# Exploring a minibinder against a TIGR01244 family phosphatase

The target is a TIGR01244 family phosphatase from Cellvibrionales, possibly a single domain of it.

Target sequence: MIYLFVREQELAMTTNPIMHLTEKVSVMGQVSPEQIAALKAEGFTTVMCNRPDHEDPGQPTMDELAGACEEYGLRFVRYPLTMMNFPGDDVAGMAEEFEPETGKVLAYCRTGTRSANLWILTLAGDARLTAFAAAERYGINTMSARQLG

Starting minibinder: MTIEELKKQIDSMDGQDEEIRKILSAKSKEEYEKRKDEFLEEFKKRYPGFAEAMKEYVIEKYEEAEKAKQ

Predicted starting complex, target first:
Amino acid sequence: MIYLFVREQELAMTTNPIMHLTEKVSVMGQVSPEQIAALKAEGFTTVMCNRPDHEDPGQPTMDELAGACEEYGLRFVRYPLTMMNFPGDDVAGMAEEFEPETGKVLAYCRTGTRSANLWILTLAGDARLTAFAAAERYGINTMSARQLG
Amino acid sequence: MTIEELKKQIDSMDGQDEEIRKILSAKSKEEYEKRKDEFLEEFKKRYPGFAEAMKEYVIEKYEEAEKAKQ
């Protein structure tokens, strides 16, 4: 029982790596409440959720993640995106959230792709070009940012 | 880009499988057609260059799902 549980958690962690786009901005797929302590220890001070609740069975809710973030003193930002509402109504506000005064920001959705595309759209000029390259190095599909940017 | 290349791009979009799942959960072909048409209308507004490719993509996914029931 315990051995199989540990194996399942190890497999989930190895299949959902953090993608470090800059020293201060990272993206990944769905975060679990149990991961928040480790994110704090790694220097993250903001967690941004770009995933609506109830996309998949067993998905942790934003309220569960917010509770874990509050417990460890991280800021939790709710900015859910779907294919049909992307990039949402407050890209300027999210640009500010991607630049916290201290620490690092982790943005997540189902796979990290929506989060990365949102981040690209918060930038302009040469910074946006560099951001495209950073995301594409991880194999992230940047179609949304290219089409809507 | 060819329509096949556009469908490949669609296949790797985050969230497309959720939208397809909503359409394919229809309990009848009439309901499926309505959900498909509504989705494609909204999708076209946001991604006009992908509209025809997405239509083919949805139909192919429906046909695959129907074949799997046999």

All structures and binding effects described here were computed, not measured.

## 1. Arg21Pro

The starting design served as the reference, the best design so far. Its Arg21, in helix 2, formed a salt bridge with target Asp56 and lay near the like-charged target Arg110. The Arg21Pro mutant was predicted to bind worse and was discarded. It could not be placed reliably on the target, perhaps because proline, lacking a backbone NH, disturbed the helix.

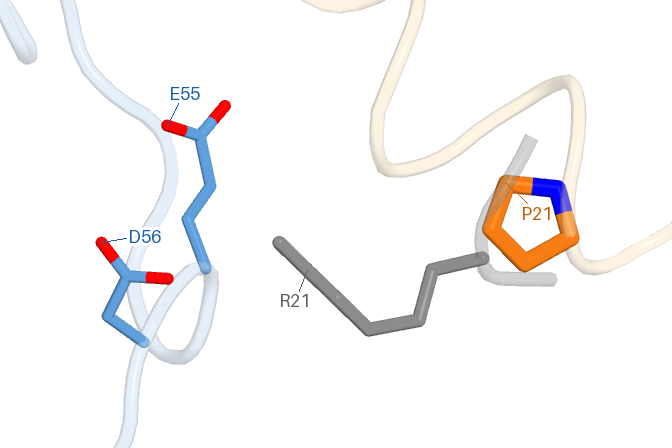
Arg21Pro near target Glu55 and Asp56, with the old side chain gray, the new one orange and target residues blue. Dashes in these pictures mark polar contacts in a single prediction; a bond that most other predictions lack is treated as absent in the text.

## 2. Asp14Leu

Binder Asp14, in the loop after helix 1, hydrogen-bonded to target Thr111, lay against Thr113 and Arg114, and formed a salt bridge with the latter. Asp14Leu was predicted to be damaging and was dropped. No dependable binding pose emerged, plausibly because leucine offers this polar site neither charge nor hydrogen bonds.

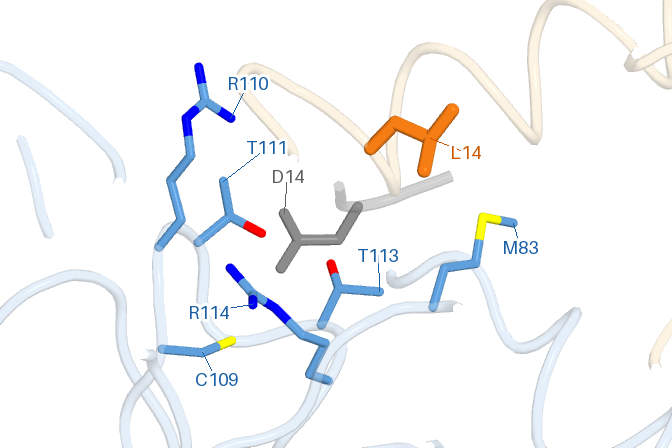
Asp14Leu beside target Arg110, Thr111, Thr113 and Arg114.

## 3. Phe50Tyr

In binder helix 4, Phe50 rested on target Met143 and Gln147. Phe50Tyr was predicted to be harmless, and the reference stood. Tyrosine kept both contacts, suggesting that the added hydroxyl contributed little.

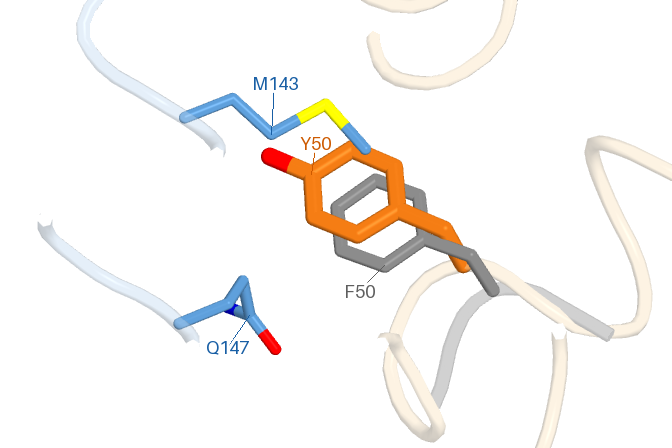
Phe50Tyr with target Met143 and Gln147.

## 4. Arg21Lys

Arg21Lys kept a positive charge at the binder position that paired with target Asp56. The substitution was predicted to be tolerated but was not adopted. Lysine made no lasting target contact, so the salt bridge appeared dispensable.

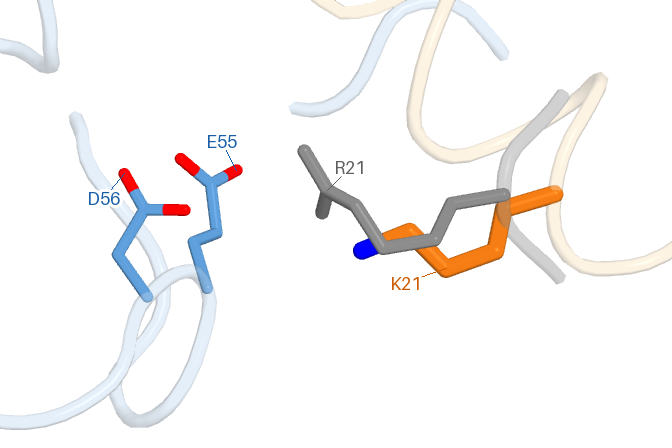
Arg21Lys near target Glu55 and Asp56.

## 5. Glu42Ala

Glu42, in binder helix 3, only grazed target Met84. The Glu42Ala mutant was expected to be a stronger binder and became the reference. Alanine also just grazed Met84, while binder Asp14 gained a hydrogen bond to the target Thr111 backbone and binder Tyr47 met target Leu148. Alanine's preference for helices may have helped, though the local contacts did not explain the gain.

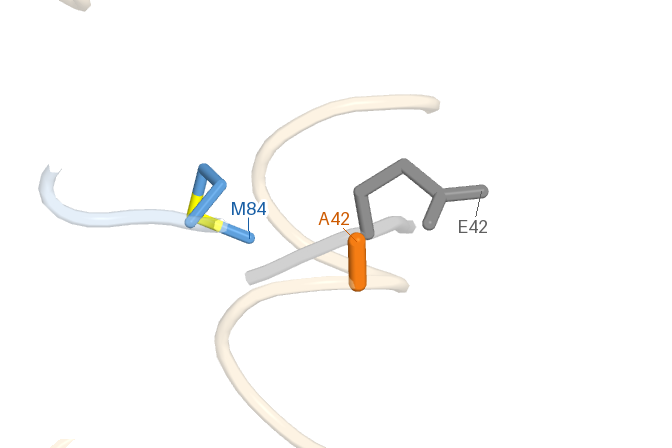
Glu42Ala next to target Met84.

## 6. Glu18Tyr

Binder Glu18, in helix 2, brushed target Glu55. Glu18Tyr was predicted to be advantageous and was carried forward. The ring settled against Glu55, probably supplying contact surface while removing a negative charge from beside an acidic target loop.

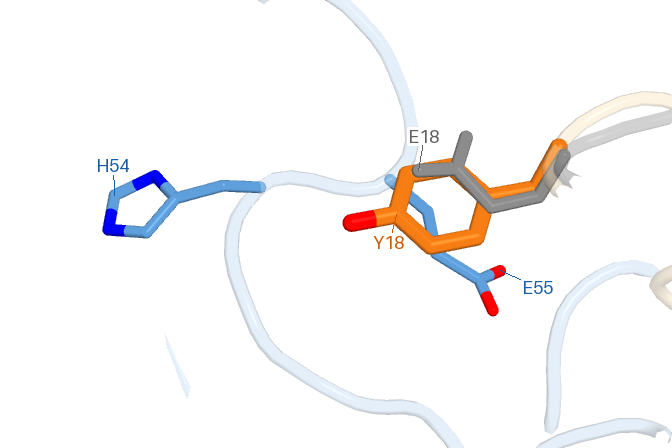
Glu18Tyr with target His54 and Glu55.

## 7. Asp17Ser

Asp17, in binder helix 2, formed a salt bridge with target Arg110. By the model, the Asp17Ser mutant was less likely to bind, so it was set aside. Serine only skimmed target Glu55, Asp56 and Arg110. Binder Asp14 picked up the Arg110 bridge and Tyr18 reached target Pro52, but binder Glu19 left target Met83 and binder Arg21 lost target Glu55 and Asp56. In this background, the losses apparently outweighed the gains.

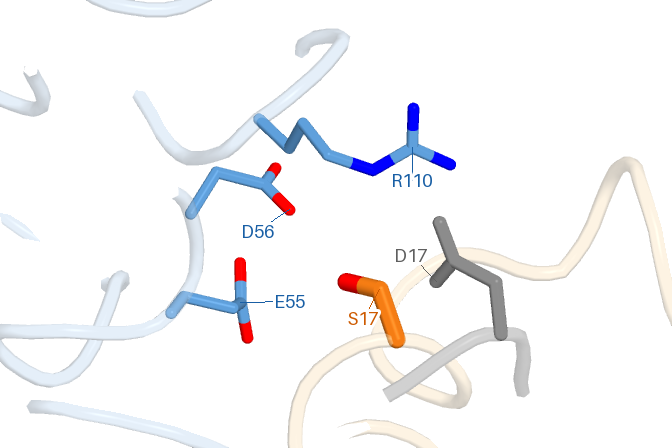
Asp17Ser near target Glu55, Asp56 and Arg110.

## 8. Tyr57Phe

Tyr57, in binder helix 4, had no persistent contact with the target. Tyr57Phe was predicted to be harmful and was rejected. Phenylalanine stayed clear of the target too, leaving the result unexplained by contacts.

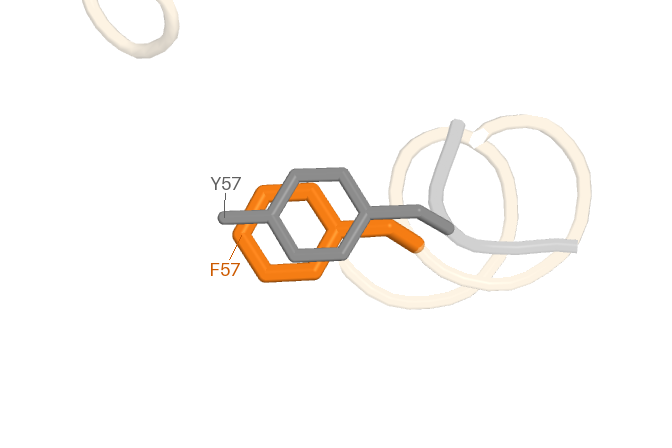
Tyr57Phe, with no target residue close enough to draw.

## 9. Ser25Asp

Binder Ser25, in helix 2, made no regular target contact. Ser25Asp was predicted to be tolerated, leaving the reference unchanged. Aspartate also stayed off the interface, and binder Tyr47 lost a hydrogen bond to target Ser144 at no evident cost.

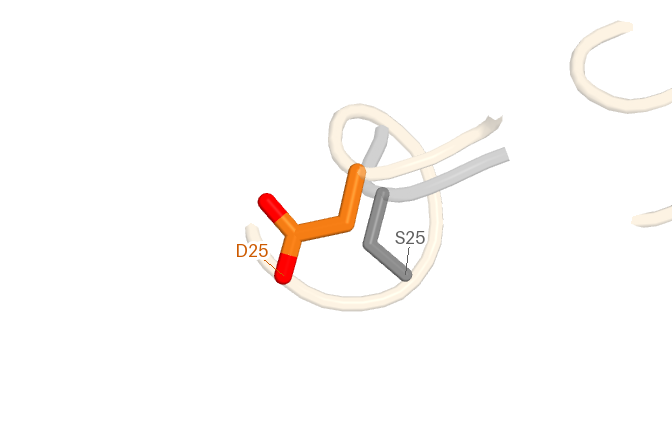
Ser25Asp, with no target residue within drawing range.

## 10. Asp14Glu

Asp14Glu lengthened the binder loop residue that hydrogen-bonded to target Thr111, touched Thr113 and paired with Arg114. The mutant was predicted to bind far worse and was not kept. Yet glutamate retained the salt bridge and hydrogen-bonded to the backbone of target Arg110, Thr111, Thr113 and Arg114. Binder Glu19 lost target Met83, hinting that the extra methylene shifted the binder. A richer local network did not mean a better design.

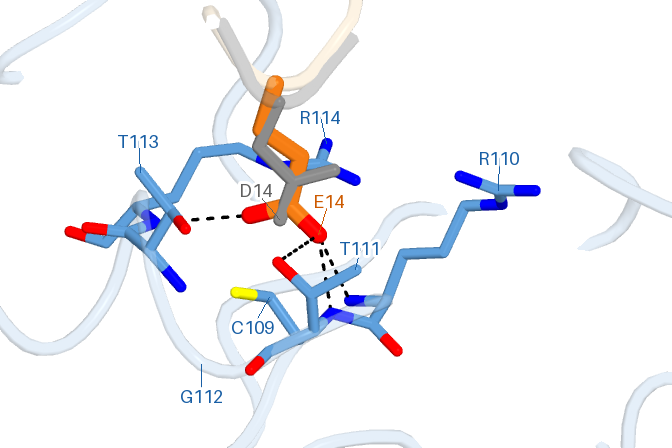
Asp14Glu against the target loop from Cys109 to Arg114.

## 11. Asp14Met

Asp14Met put a flexible, uncharged side chain in place of the binder aspartate held by target Thr111 and Arg114. It was predicted to be severely damaging and was discarded. The model found no trustworthy pose. Together with leucine and glutamate, this suggested that both charge and short length mattered here.

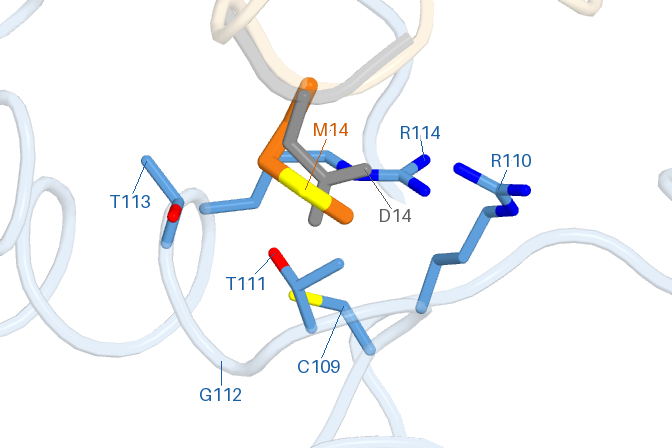
Asp14Met beside target Arg110, Thr111, Thr113 and Arg114.

## 12. Tyr18Trp

Binder Tyr18 lay against target Glu55 from helix 2. The Tyr18Trp mutant was expected to be a much weaker binder, and tyrosine stayed. Tryptophan still met Glu55, but binder Gln9 and Ser12 lost their hydrogen bonds to target Asn141, which the backbone of binder Lys8 engaged instead. The larger ring may have pushed the binder out of register.

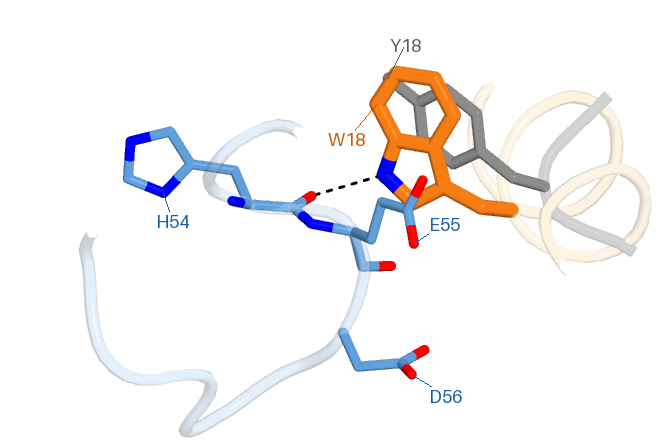
Tyr18Trp with target His54, Glu55 and Asp56.

## 13. Asp17Ser, Glu19Tyr and Ser25Asp

These substitutions all fell in binder helix 2, where Asp17 paired with target Arg110, Glu19 touched target Met83, and Ser25 had no regular partner. The mutant was predicted to bind better and became the reference.

Tyr19 hydrogen-bonded to target Thr82 and leaned on Thr82 and Met84, while Ser17 made only glancing contacts and Asp25 no lasting ones. Binder Gly15 gained a backbone-to-backbone hydrogen bond with target Met83, and binder Asp14 traded its bonds to target Thr111 for a salt bridge with Arg110. Since neither Asp17Ser nor Ser25Asp had helped alone, Glu19Tyr was a plausible contributor, but it was never tested separately.

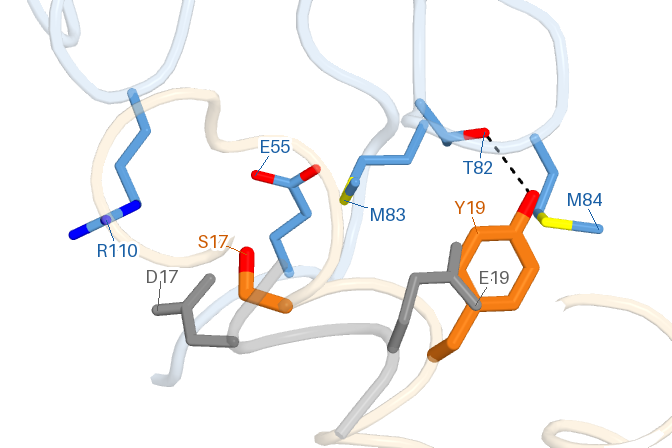
Glu19Tyr and Asp17Ser with target Glu55, Thr82, Met83, Met84 and Arg110.

## 14. Tyr19Arg

Binder Tyr19, in helix 2, engaged target Thr82 and Met84. Tyr19Arg was predicted to be very harmful and was dropped. No convincing pose was found, perhaps because a charged, flexible chain could not replace the ring on this partly nonpolar surface.

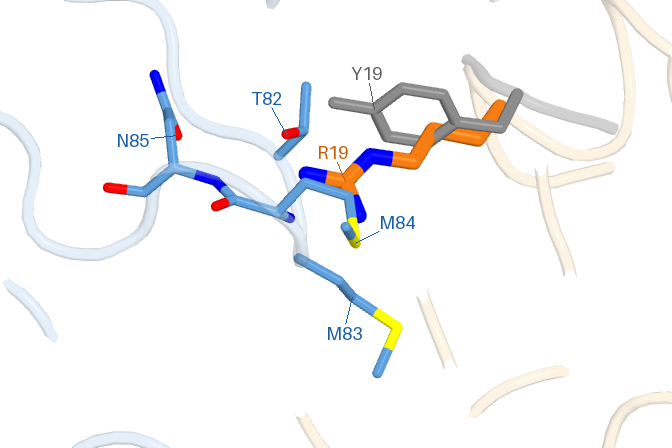
Tyr19Arg, overlaid on the earlier design's pose, near target Thr82, Met83, Met84 and Asn85.

## 15. Arg21Phe

Binder Arg21 now rested on target Pro57. Arg21Phe was predicted to be harmless but was not carried forward. The ring spread over target His54, Glu55, Asp56 and Pro57, while binder Asp14 regained a hydrogen bond to target Thr111 and binder Arg46 lost one to target Met84. As with lysine, side-chain identity here seemed to matter little, provided it suited a helix.

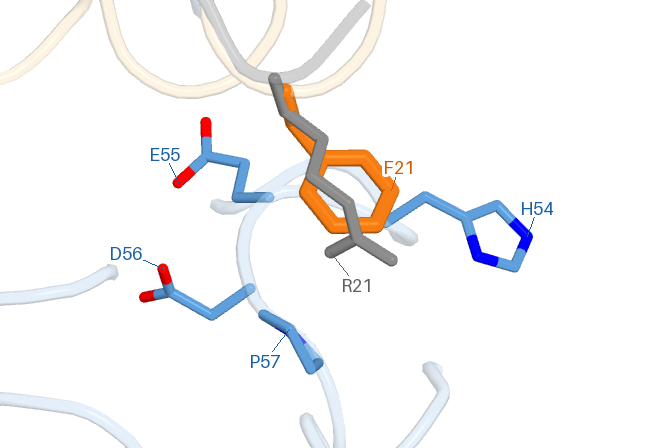
Arg21Phe with target His54, Glu55, Asp56 and Pro57.

## 16. Arg21Met, Phe39Arg and Phe43Gln

Binder Arg21 touched target Pro57. In binder helix 3, Phe39 contacted target Met84, and Phe43 both Met83 and Met84. By the model, this mutant was far less likely to bind, and it was rejected. Its placement was uncertain. Losing two hydrophobic rings probably hurt the interface or the fold, although no substitution was isolated.

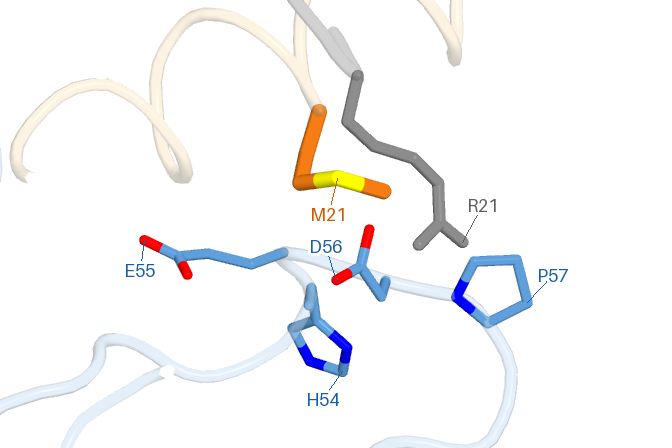
Arg21Met, overlaid on the earlier design's pose, near target His54, Glu55, Asp56 and Pro57.

## 17. Asp11Ala

Asp11, in binder helix 1, lay at the fringe of target Arg110. The Asp11Ala mutant was predicted to bind much worse and was not retained. Alanine had no stable target contact. Binder Asp14 regained target Thr111, but binder Gly15 lost its bond to target Met83, and contacts with target Asn141 shifted. Attraction to Arg110 may have mattered, though so faint a contact hardly explained so large a drop.

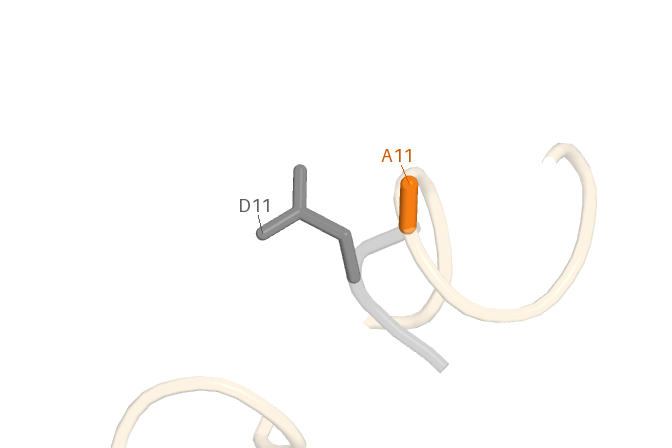
Asp11Ala, with no target residue near enough to show.

## The final design

The best design was mutant 13, carrying Asp17Ser, Glu18Tyr, Glu19Tyr, Ser25Asp and Glu42Ala. It was predicted to bind far better than the start, with a confidently modelled interface.

Final sequence: MTIEELKKQIDSMDGQSYYIRKILDAKSKEEYEKRKDEFLEAFKKRYPGFAEAMKEYVIEKYEEAEKAKQ

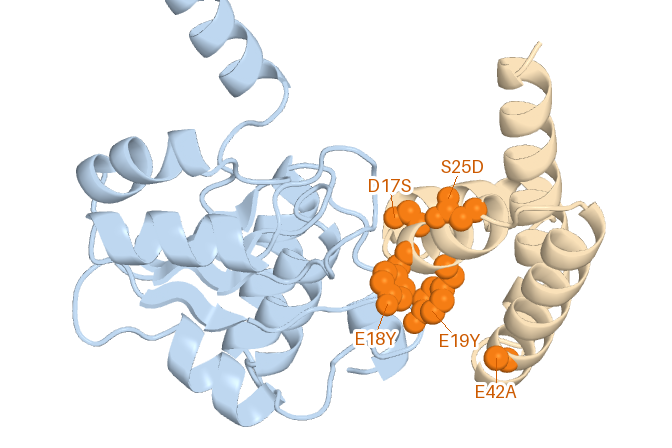
The final complex, with the target pale blue, the binder pale orange and side chains differing from the start as orange spheres.

## What this target wants

The predictions favored a short acidic side chain, aspartate, at binder position 14, facing target Arg110 and Arg114. They also favored hydrophobic cover for target Met83 and Met84, supplied by binder Met13, Tyr19, Phe39, Phe43 and Tyr47. Tyrosine suited binder position 18, against target Pro52, Glu55 and Thr82, and position 19, where it hydrogen-bonded to Thr82.

Hydrogen bonds completed the modelled interface: binder Gln9 and Ser12 to target Asn141, binder Gly15 and Tyr47 to the target Met83 backbone, and binder Arg46 to the backbone of target Met84 and Phe86.

Away from the main contacts, the predictions favored Ala42, Asp11 and Tyr57 in the binder, and allowed some variation at positions 21, 25 and 50. They disfavored longer or uncharged residues at 14, tryptophan at 18, arginine at 19, proline at 21, Asp17Ser on its own, and the combination that made 39 and 43 polar.